Q: The target is the AbiJ N-terminal domain-containing protein from Enterobacteriaceae.

Target sequence: MLNKVSQINLAKILAEKFNEGDWQELFAVTDCEDVPEGLNQFYRHVHWDNPELKGVAIAAIESTLARDADNLSKIWALDNVQRFISIAILSYSMNKEHCESERAKKCFGSTSEKCK

Starting minibinder: SMSKLEQAKIFLKKAKKRKAYVKRKSKEFKEELEEAKEEGDEDEIKDLEKILKYGKKRLSKIQTVINILKLQIEILKIQQAQ

The predicted pose of the binder on its target:
Amino acid sequence: MLNKVSQINLAKILAEKFNEGDWQELFAVTDCEDVPEGLNQFYRHVHWDNPELKGVAIAAIESTLARDADNLSKIWALDNVQRFISIAILSYSMNKEHCESERAKKCFGSTSEKCK
Amino acid sequence: SMSKLEQAKIFLKKAKKRKAYVKRKSKEFKEELEEAKEEGDEDEIKDLEKILKYGKKRLSKIQTVINILKLQIEILKIQQAQ
């Protein structure tokens, strides 16, 4: 079973990356569609990207993982989960972030990417 | 051939080292900013503020990758134990 810190970490990542359809798919494949129904305005928080979303997402993930030991594997196997993980690692590796200062780019961008 | 678990651990170690580097350089630039403020060097102040802004963005991205890699490592350990 995923430890508490890792459950919170997973929930925060999903809260940041998932739209309403992604959450609906997660609860469908885990047979936990009742979980967001028991939370205060879960899909409204997702739709508006409210600051409360992280807290309700933590509660939702805790409930889903507690219901069935296989739910972690079902969530991790979702295509959208695996895709965003790959994109995040690739984006970090390629350092595509805009920089207004050439001095900052040389100090943080180039040095950090080349120091291995 | 290196396992996915071993690769994730290596990437995590490298990401943590990069985070430490960016944090150290950001602290050095904050000290330079205070000196520029004392001297009233407005052009240097503006440049250092841009540098620090970029450093914050870089740290946020590195932290996200660290969090993902920690999670991936924990899940891989669970899968290997089954």
């Amino acid at each position: 079973m995923l430890n508490k810190v890792s459950q919170i970490n997973l929930a925060k990542i999903l809260a940041e990356k998932f739209n309403e359809g992604d959450w609906q798919e997660l609860f469908a494949v885990t047979d936990c569609e009742d979980v967001p129904e028991g939370l205060n305005q879960f899909y409204r928080h997702v739709h508006w990207d409210n600051p409360e979303l992280k807290g309700v997402a933590i509660a939702a993930i805790e409930s889903t993982l507690a219901r069935d030991a296989d739910n972690l594997s079902k969530i991790w196997a979702l295509d959208n989960v695996q895709r965003f993980i790959s994109i995040a690692i690739l984006s970090y590796s390629m350092n595509k972030e805009h920089c207004e200062s050439e001095r900052a780019k040389k100090c943080f961008g180039s040095t950090s990417e080349k120091c291995k | 051939s290196m396992s996915k678990l071993e690769q994730a651990k290596i990437f995590l170690k490298k990401a943590k080292k990069r985070k430490a580097y960016v944090k150290r350089k950001s602290k050095e630039f904050k000290e330079e900013l205070e000196e520029a403020k004392e001297e009233g060097d407005e052009d240097e102040i503006k440049d250092l503020e841009k540098i620090l802004k970029y450093g914050k963005k870089r740290l946020s991205k590195i932290q996200t990758v660290i969090n993902i890699l920690k999670l991936q490592i924990e899940i891989l350990k669970i899968q290997q134990a089954q």

A: All structures and outcomes here are computed predictions, not measurements.

Q: In the first round, does F29V+L48A+Q72Y improve binding, or is it a liability?

A: Neither; it's predicted to be neutral, so the starting design remains the current lead. The binder's smaller V29 loses target F108, and A48 gives up a faint contact with target R103. Binder Y72 keeps target W76 and adds I85, so gains may offset losses.

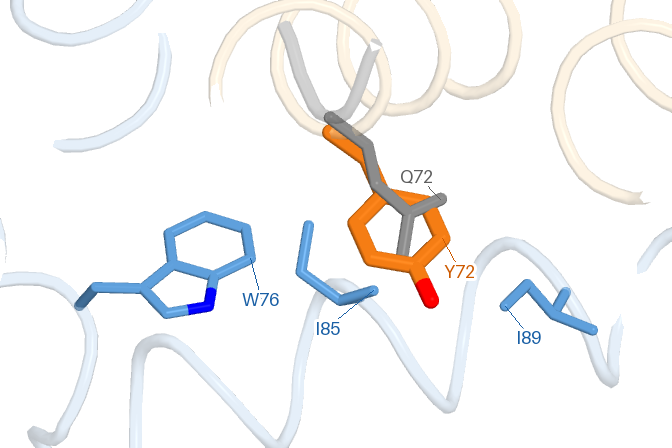
Q72Y is shown with the old side chain in gray, the new one in orange, and target W76, I85 and I89 in blue. Here and below, any dashes link polar atoms that lie close in one sampled model; the discussion ignores those that don't recur across predictions.

Q: Is the binder improved by K14Y+Q72L?

A: It appears not; predicted binding worsens, and both edits are dropped. Binder position 14 goes from no stable contact to grazing target Y92, while L72 nearly loses the contact Q72 makes with target W76. Looser packing there may be the cost, but neither edit is tested alone.

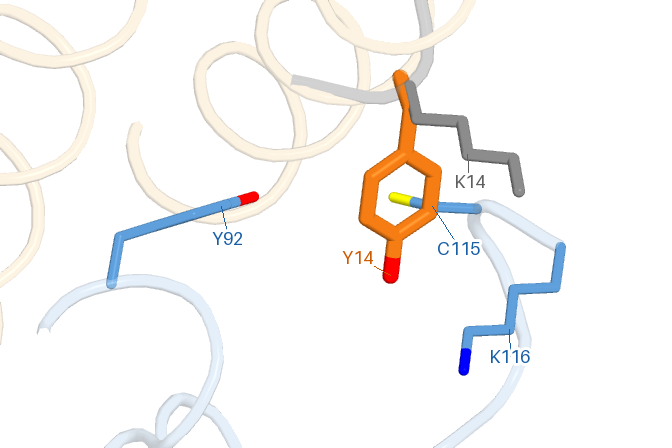
K14Y is shown with target Y92, C115 and K116.

Q: Is K57N likely to hurt the interaction?

A: No, the modelled interaction stays about the same, and the edit isn't kept. Lysine and asparagine at this site on the binder's second helix both only brush target E97, suggesting a peripheral position.

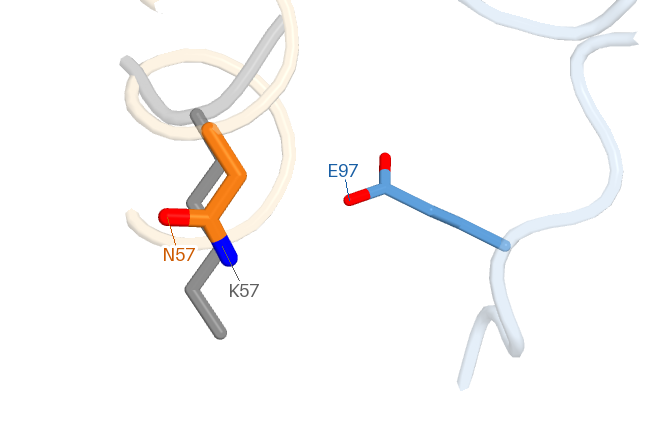
K57N is shown with target E97.

Q: Would you expect L48Y+I68V to help the binder engage the target?

A: No, predicted engagement seems unaffected, so the current lead stands. Binder Y48 turns a glancing contact with target R103 into packing and a hydrogen bond, but binder E32 loses its salt bridge to that arginine, a possible trade-off. Binder V68, still hydrophobic, keeps target I85 and adds F84.

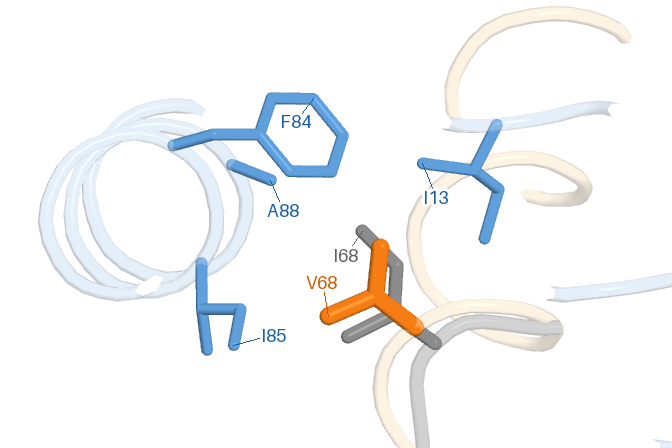
I68V is shown with target I13, F84, I85 and A88.

Q: Does Y54F improve binding, or is it a liability?

A: Neither; it's computed to be neutral, and tyrosine stays. Removing the hydroxyl costs a hydrogen bond to target N95, but the ring still lies against C99, A104 and F108 and adds G109. The ring seems to matter more than the hydroxyl.

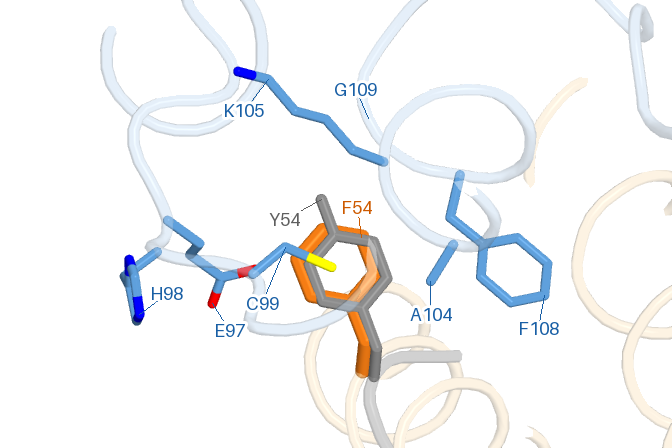
Y54F is shown with target C99, A104, F108 and G109.

Q: Is the binder improved by K14R+L71K?

A: It appears not; predicted binding is far worse, and the pair is discarded. The variant has no reliable placement on the target, so its contacts are unknown. In the current lead, binder K14 has no stable partner, while L71 nestles against target S6, L10 and W76. Burying a charge in that largely hydrophobic patch is a plausible cause, though the edits aren't separated.

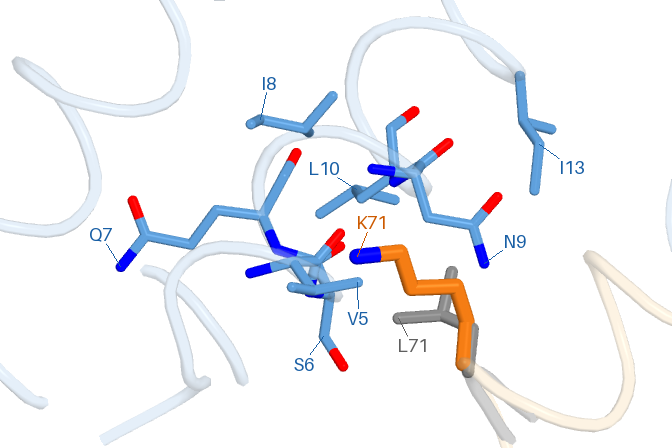
L71K is overlaid on the current lead's pose, with target S6, N9, L10 and I13.

Q: Is R58F+N67K+L71I likely to hurt the interaction?

A: No, it's predicted to help, and this design becomes the current lead. On the binder's second helix, F58 trades arginine's hydrogen bond to target N95 for packing against both Y92 and N95. Binder K67 stays against target N9 without the backbone hydrogen bond, and I71 keeps target L10 and W76 while leaving S6.

On the binder's first helix, R18 and Y21 also gain contacts near the target's C-terminus. An aromatic partner for target Y92 may be useful, but no single edit can take the credit.

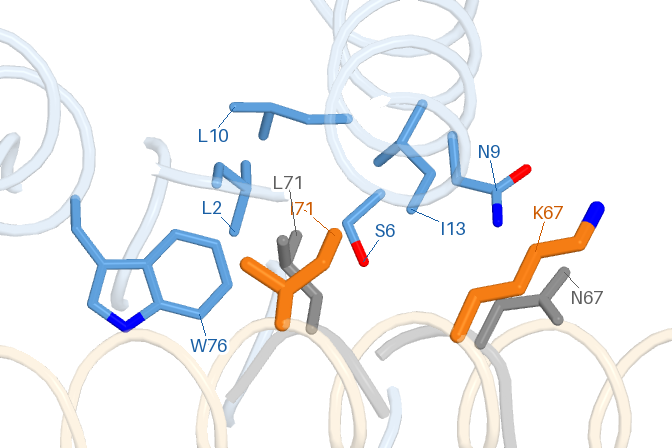
L71I+N67K is shown with target S6, N9, L10 and W76.

Q: Would you expect T64L+E74Q to help engagement?

A: Yes, it's expected to help, and both edits join the current lead. Binder T64 only skims target F84, whereas leucine settles among I13, F84 and A88. Binder Q74 keeps most of glutamate's contacts with target L2, N3 and S6, losing a hydrogen bond to the N3 side chain. Filling the hydrophobic patch looks the likelier explanation, although the edits come together.

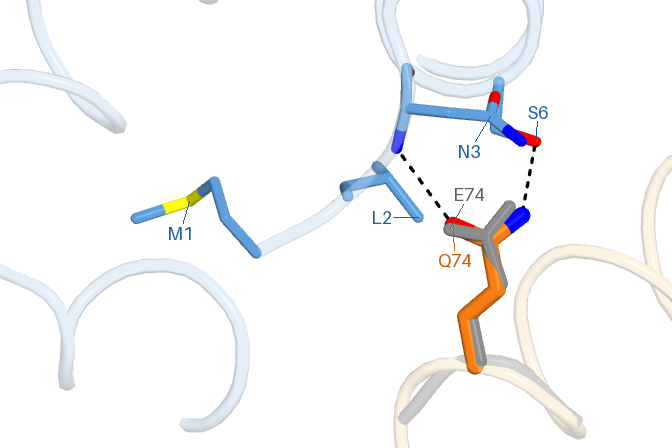
E74Q is shown with target M1, L2, N3 and S6.

Q: Does L48I+F58Y+I71K improve binding, or is it a liability?

A: It's a large predicted liability, so none of it is kept. No trustworthy complex emerges to compare with the current lead, where binder L48 grazes target R103, F58 meets target Y92, N95 and F108, and I71 covers target L10 and W76. Lysine at binder position 71 again accompanies a severe drop, which strengthens the buried-charge inference without clearing the other edits.

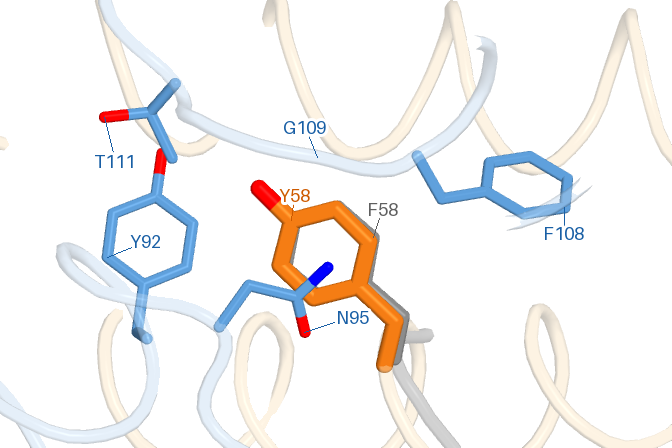
F58Y is overlaid on the current lead's pose, with target Y92, N95 and F108.

Q: Is the current lead, as it now stands, improved by Y54F?

A: It appears not; predicted binding hardly changes, and tyrosine is retained. The hydrogen bond to target N95 goes, as does contact with H98, but the ring still rests on E97, C99, A104 and F108.

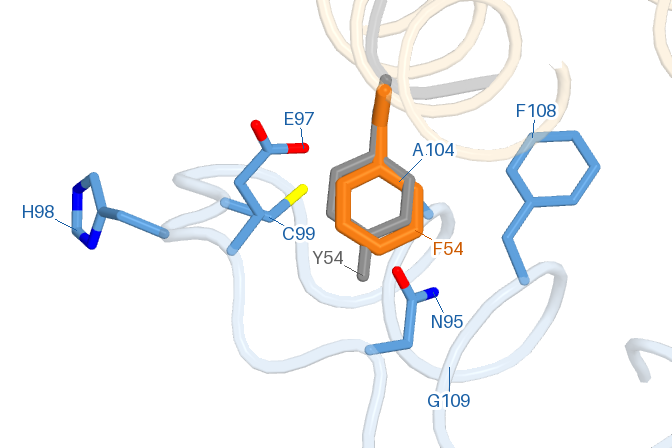
Y54F is shown with target N95, E97, C99, A104 and F108.

Q: Is A15V likely to hurt the interaction?

A: No, it should help, according to the prediction, and V15 enters the current lead. Alanine on the binder's first helix scarcely reaches target Y92, while valine packs against it. As a lone edit it earns the credit, probably because its extra methyl groups close a gap beside the ring.

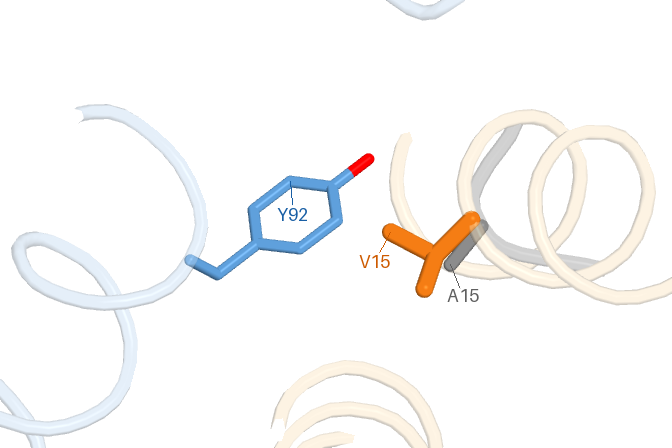
A15V is shown with target Y92.

Q: Would you expect I78R to help engagement?

A: No, modelled engagement seems unaffected, so isoleucine stays. Near the end of the binder's second helix, arginine exchanges contact with target M1 for packing against A69 and a salt bridge to D70. The new charge pair may only repay what is lost.

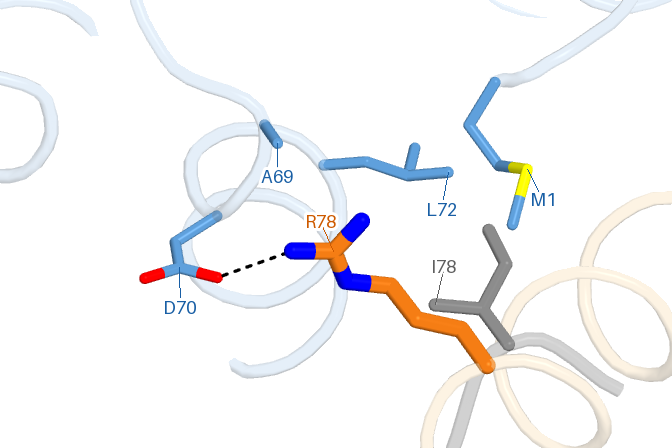
I78R is shown with target M1, A69, D70 and L72.

Q: Does K46E+Q72E improve binding, or is it a liability?

A: Neither; the prediction is neutral, and the current lead is unchanged. Binder position 46 has no lasting target contact with either charge. Binder E72, similar in shape to glutamine, preserves the packing and hydrogen bond that Q72 now makes with target W76.

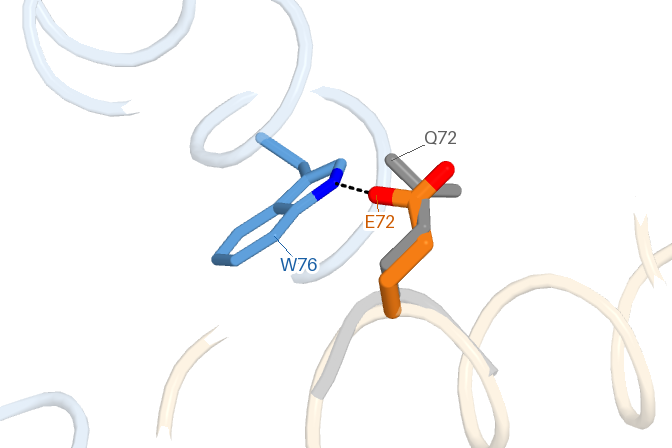
Q72E is shown with target W76.

Q: Is the binder improved by I51V+Y54F+G55A?

A: It appears not; computed binding is about the same, and the edits are set aside. Binder V51 keeps target R103 and A104, and A55 rests on target F108, which glycine hardly reaches. Binder F54 loses tyrosine's hydrogen bond, now to the target's H98 backbone, but adds packing against N95, A104 and F108. Binder K61 also loses its hydrogen bond to target N95, so the changes may cancel.

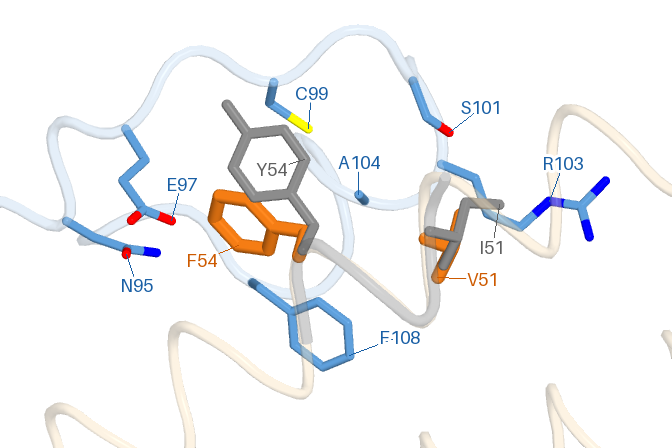
Y54F+I51V is shown with target N95, C99, R103, A104 and F108.

Q: Is L64H likely to hurt the interaction?

A: Yes, it likely hurts predicted binding, so leucine stays. Histidine keeps target I13 but loses F84 and A88, and binder I68 also loses target F84. A polar ring seems a poorer match for this nonpolar patch, which supports a role for L64 in the earlier gain.

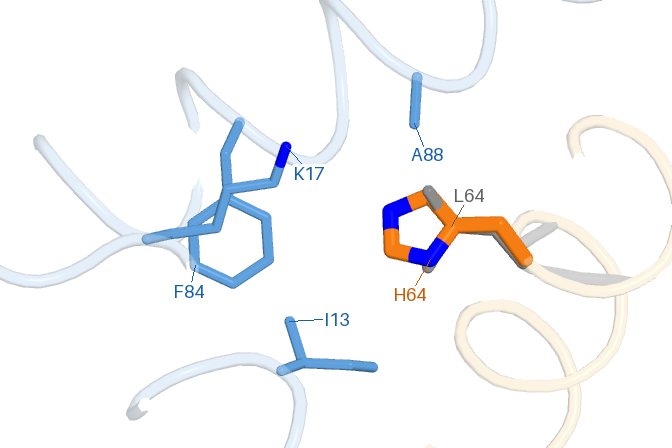
L64H is shown with target I13, K17, F84 and A88.

Q: Would you expect R18N to help engagement?

A: No, predicted engagement is essentially unchanged, and arginine stays. Binder R18 hydrogen-bonds to target T111 and the F108 backbone and lies against C115, while the shorter asparagine bonds to target Y92 instead. Binder K25 and K61 lose contacts too, so the contacts don't readily explain the tie.

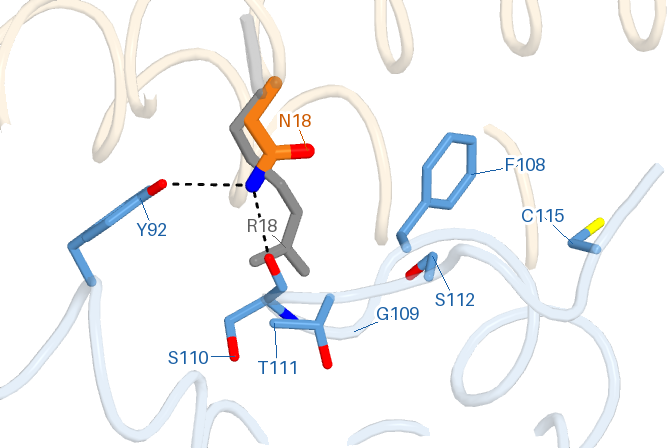
R18N is shown with target Y92, F108, T111 and C115.

Q: Does V22T+K46E+Y54F improve binding, or is it a liability?

A: Neither; it's modelled as neutral and isn't adopted. Binder T22, close to valine in shape, keeps target F108, and position 46 still lacks a stable partner. Binder F54 again swaps its hydrogen bond for broader packing. Binder I51 gains target F108 while K61 loses its hydrogen bond to target N95, perhaps another even trade.

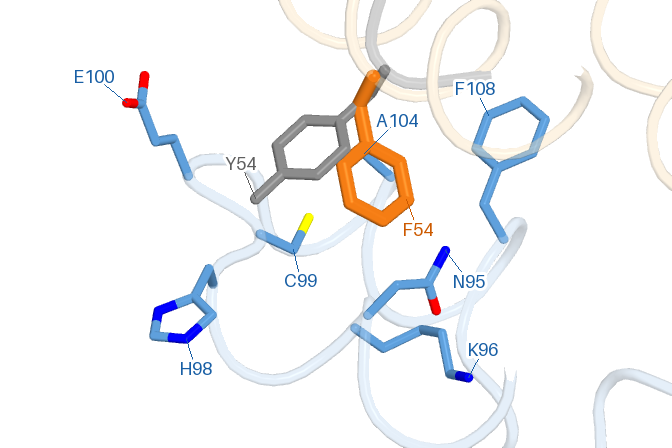
Y54F is shown with target N95, H98, C99, A104 and F108.

Q: Which design comes out best overall?

A: The one carrying A15V+R58F+T64L+N67K+L71I+E74Q, which has a confidently modelled interface and is predicted to bind far better than the start.

Final sequence: SMSKLEQAKIFLKKVKKRKAYVKRKSKEFKEELEEAKEEGDEDEIKDLEKILKYGKKFLSKIQLVIKILKIQIQILKIQQAQ

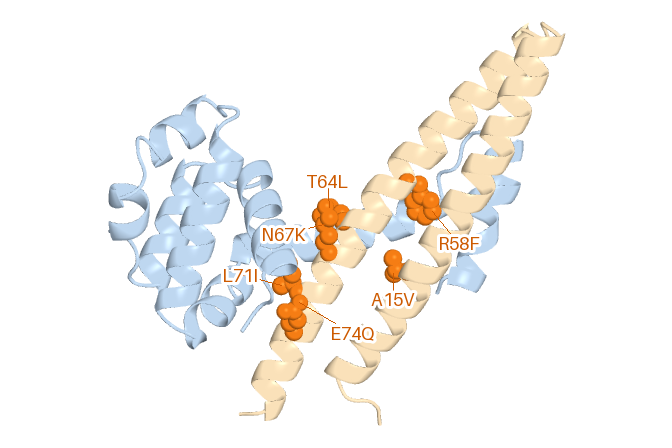
The whole final complex is shown with the target in pale blue, the binder in pale orange, and side chains that differ from the start as orange spheres.

Q: What does this target want from a binder?

A: The predictions favor nonpolar side chains that reach its hydrophobic patches. The clearest cases are binder V15 against target Y92 and binder L64 against target I13, F84 and A88. Leucine or isoleucine at binder position 71 suits target L10 and W76. Binder F58, K67 and Q74 are favored only as parts of combined edits.

Binder position 54 accepts either tyrosine or phenylalanine beside target C99, and position 72 tolerates glutamine, glutamate or tyrosine, all of which maintain contact with target W76. In the final model, the binder's acidic E32, E44 and D47 pair with target R103, and its V22, K25 and F29 cover target F108, though their individual contributions are untested.

The predictions argue against histidine at binder position 64 and, less directly, against lysine at 71 or loosening the contact between position 72 and target W76. Extra hydrogen bonds or salt bridges at the edges don't by themselves promise better predicted binding.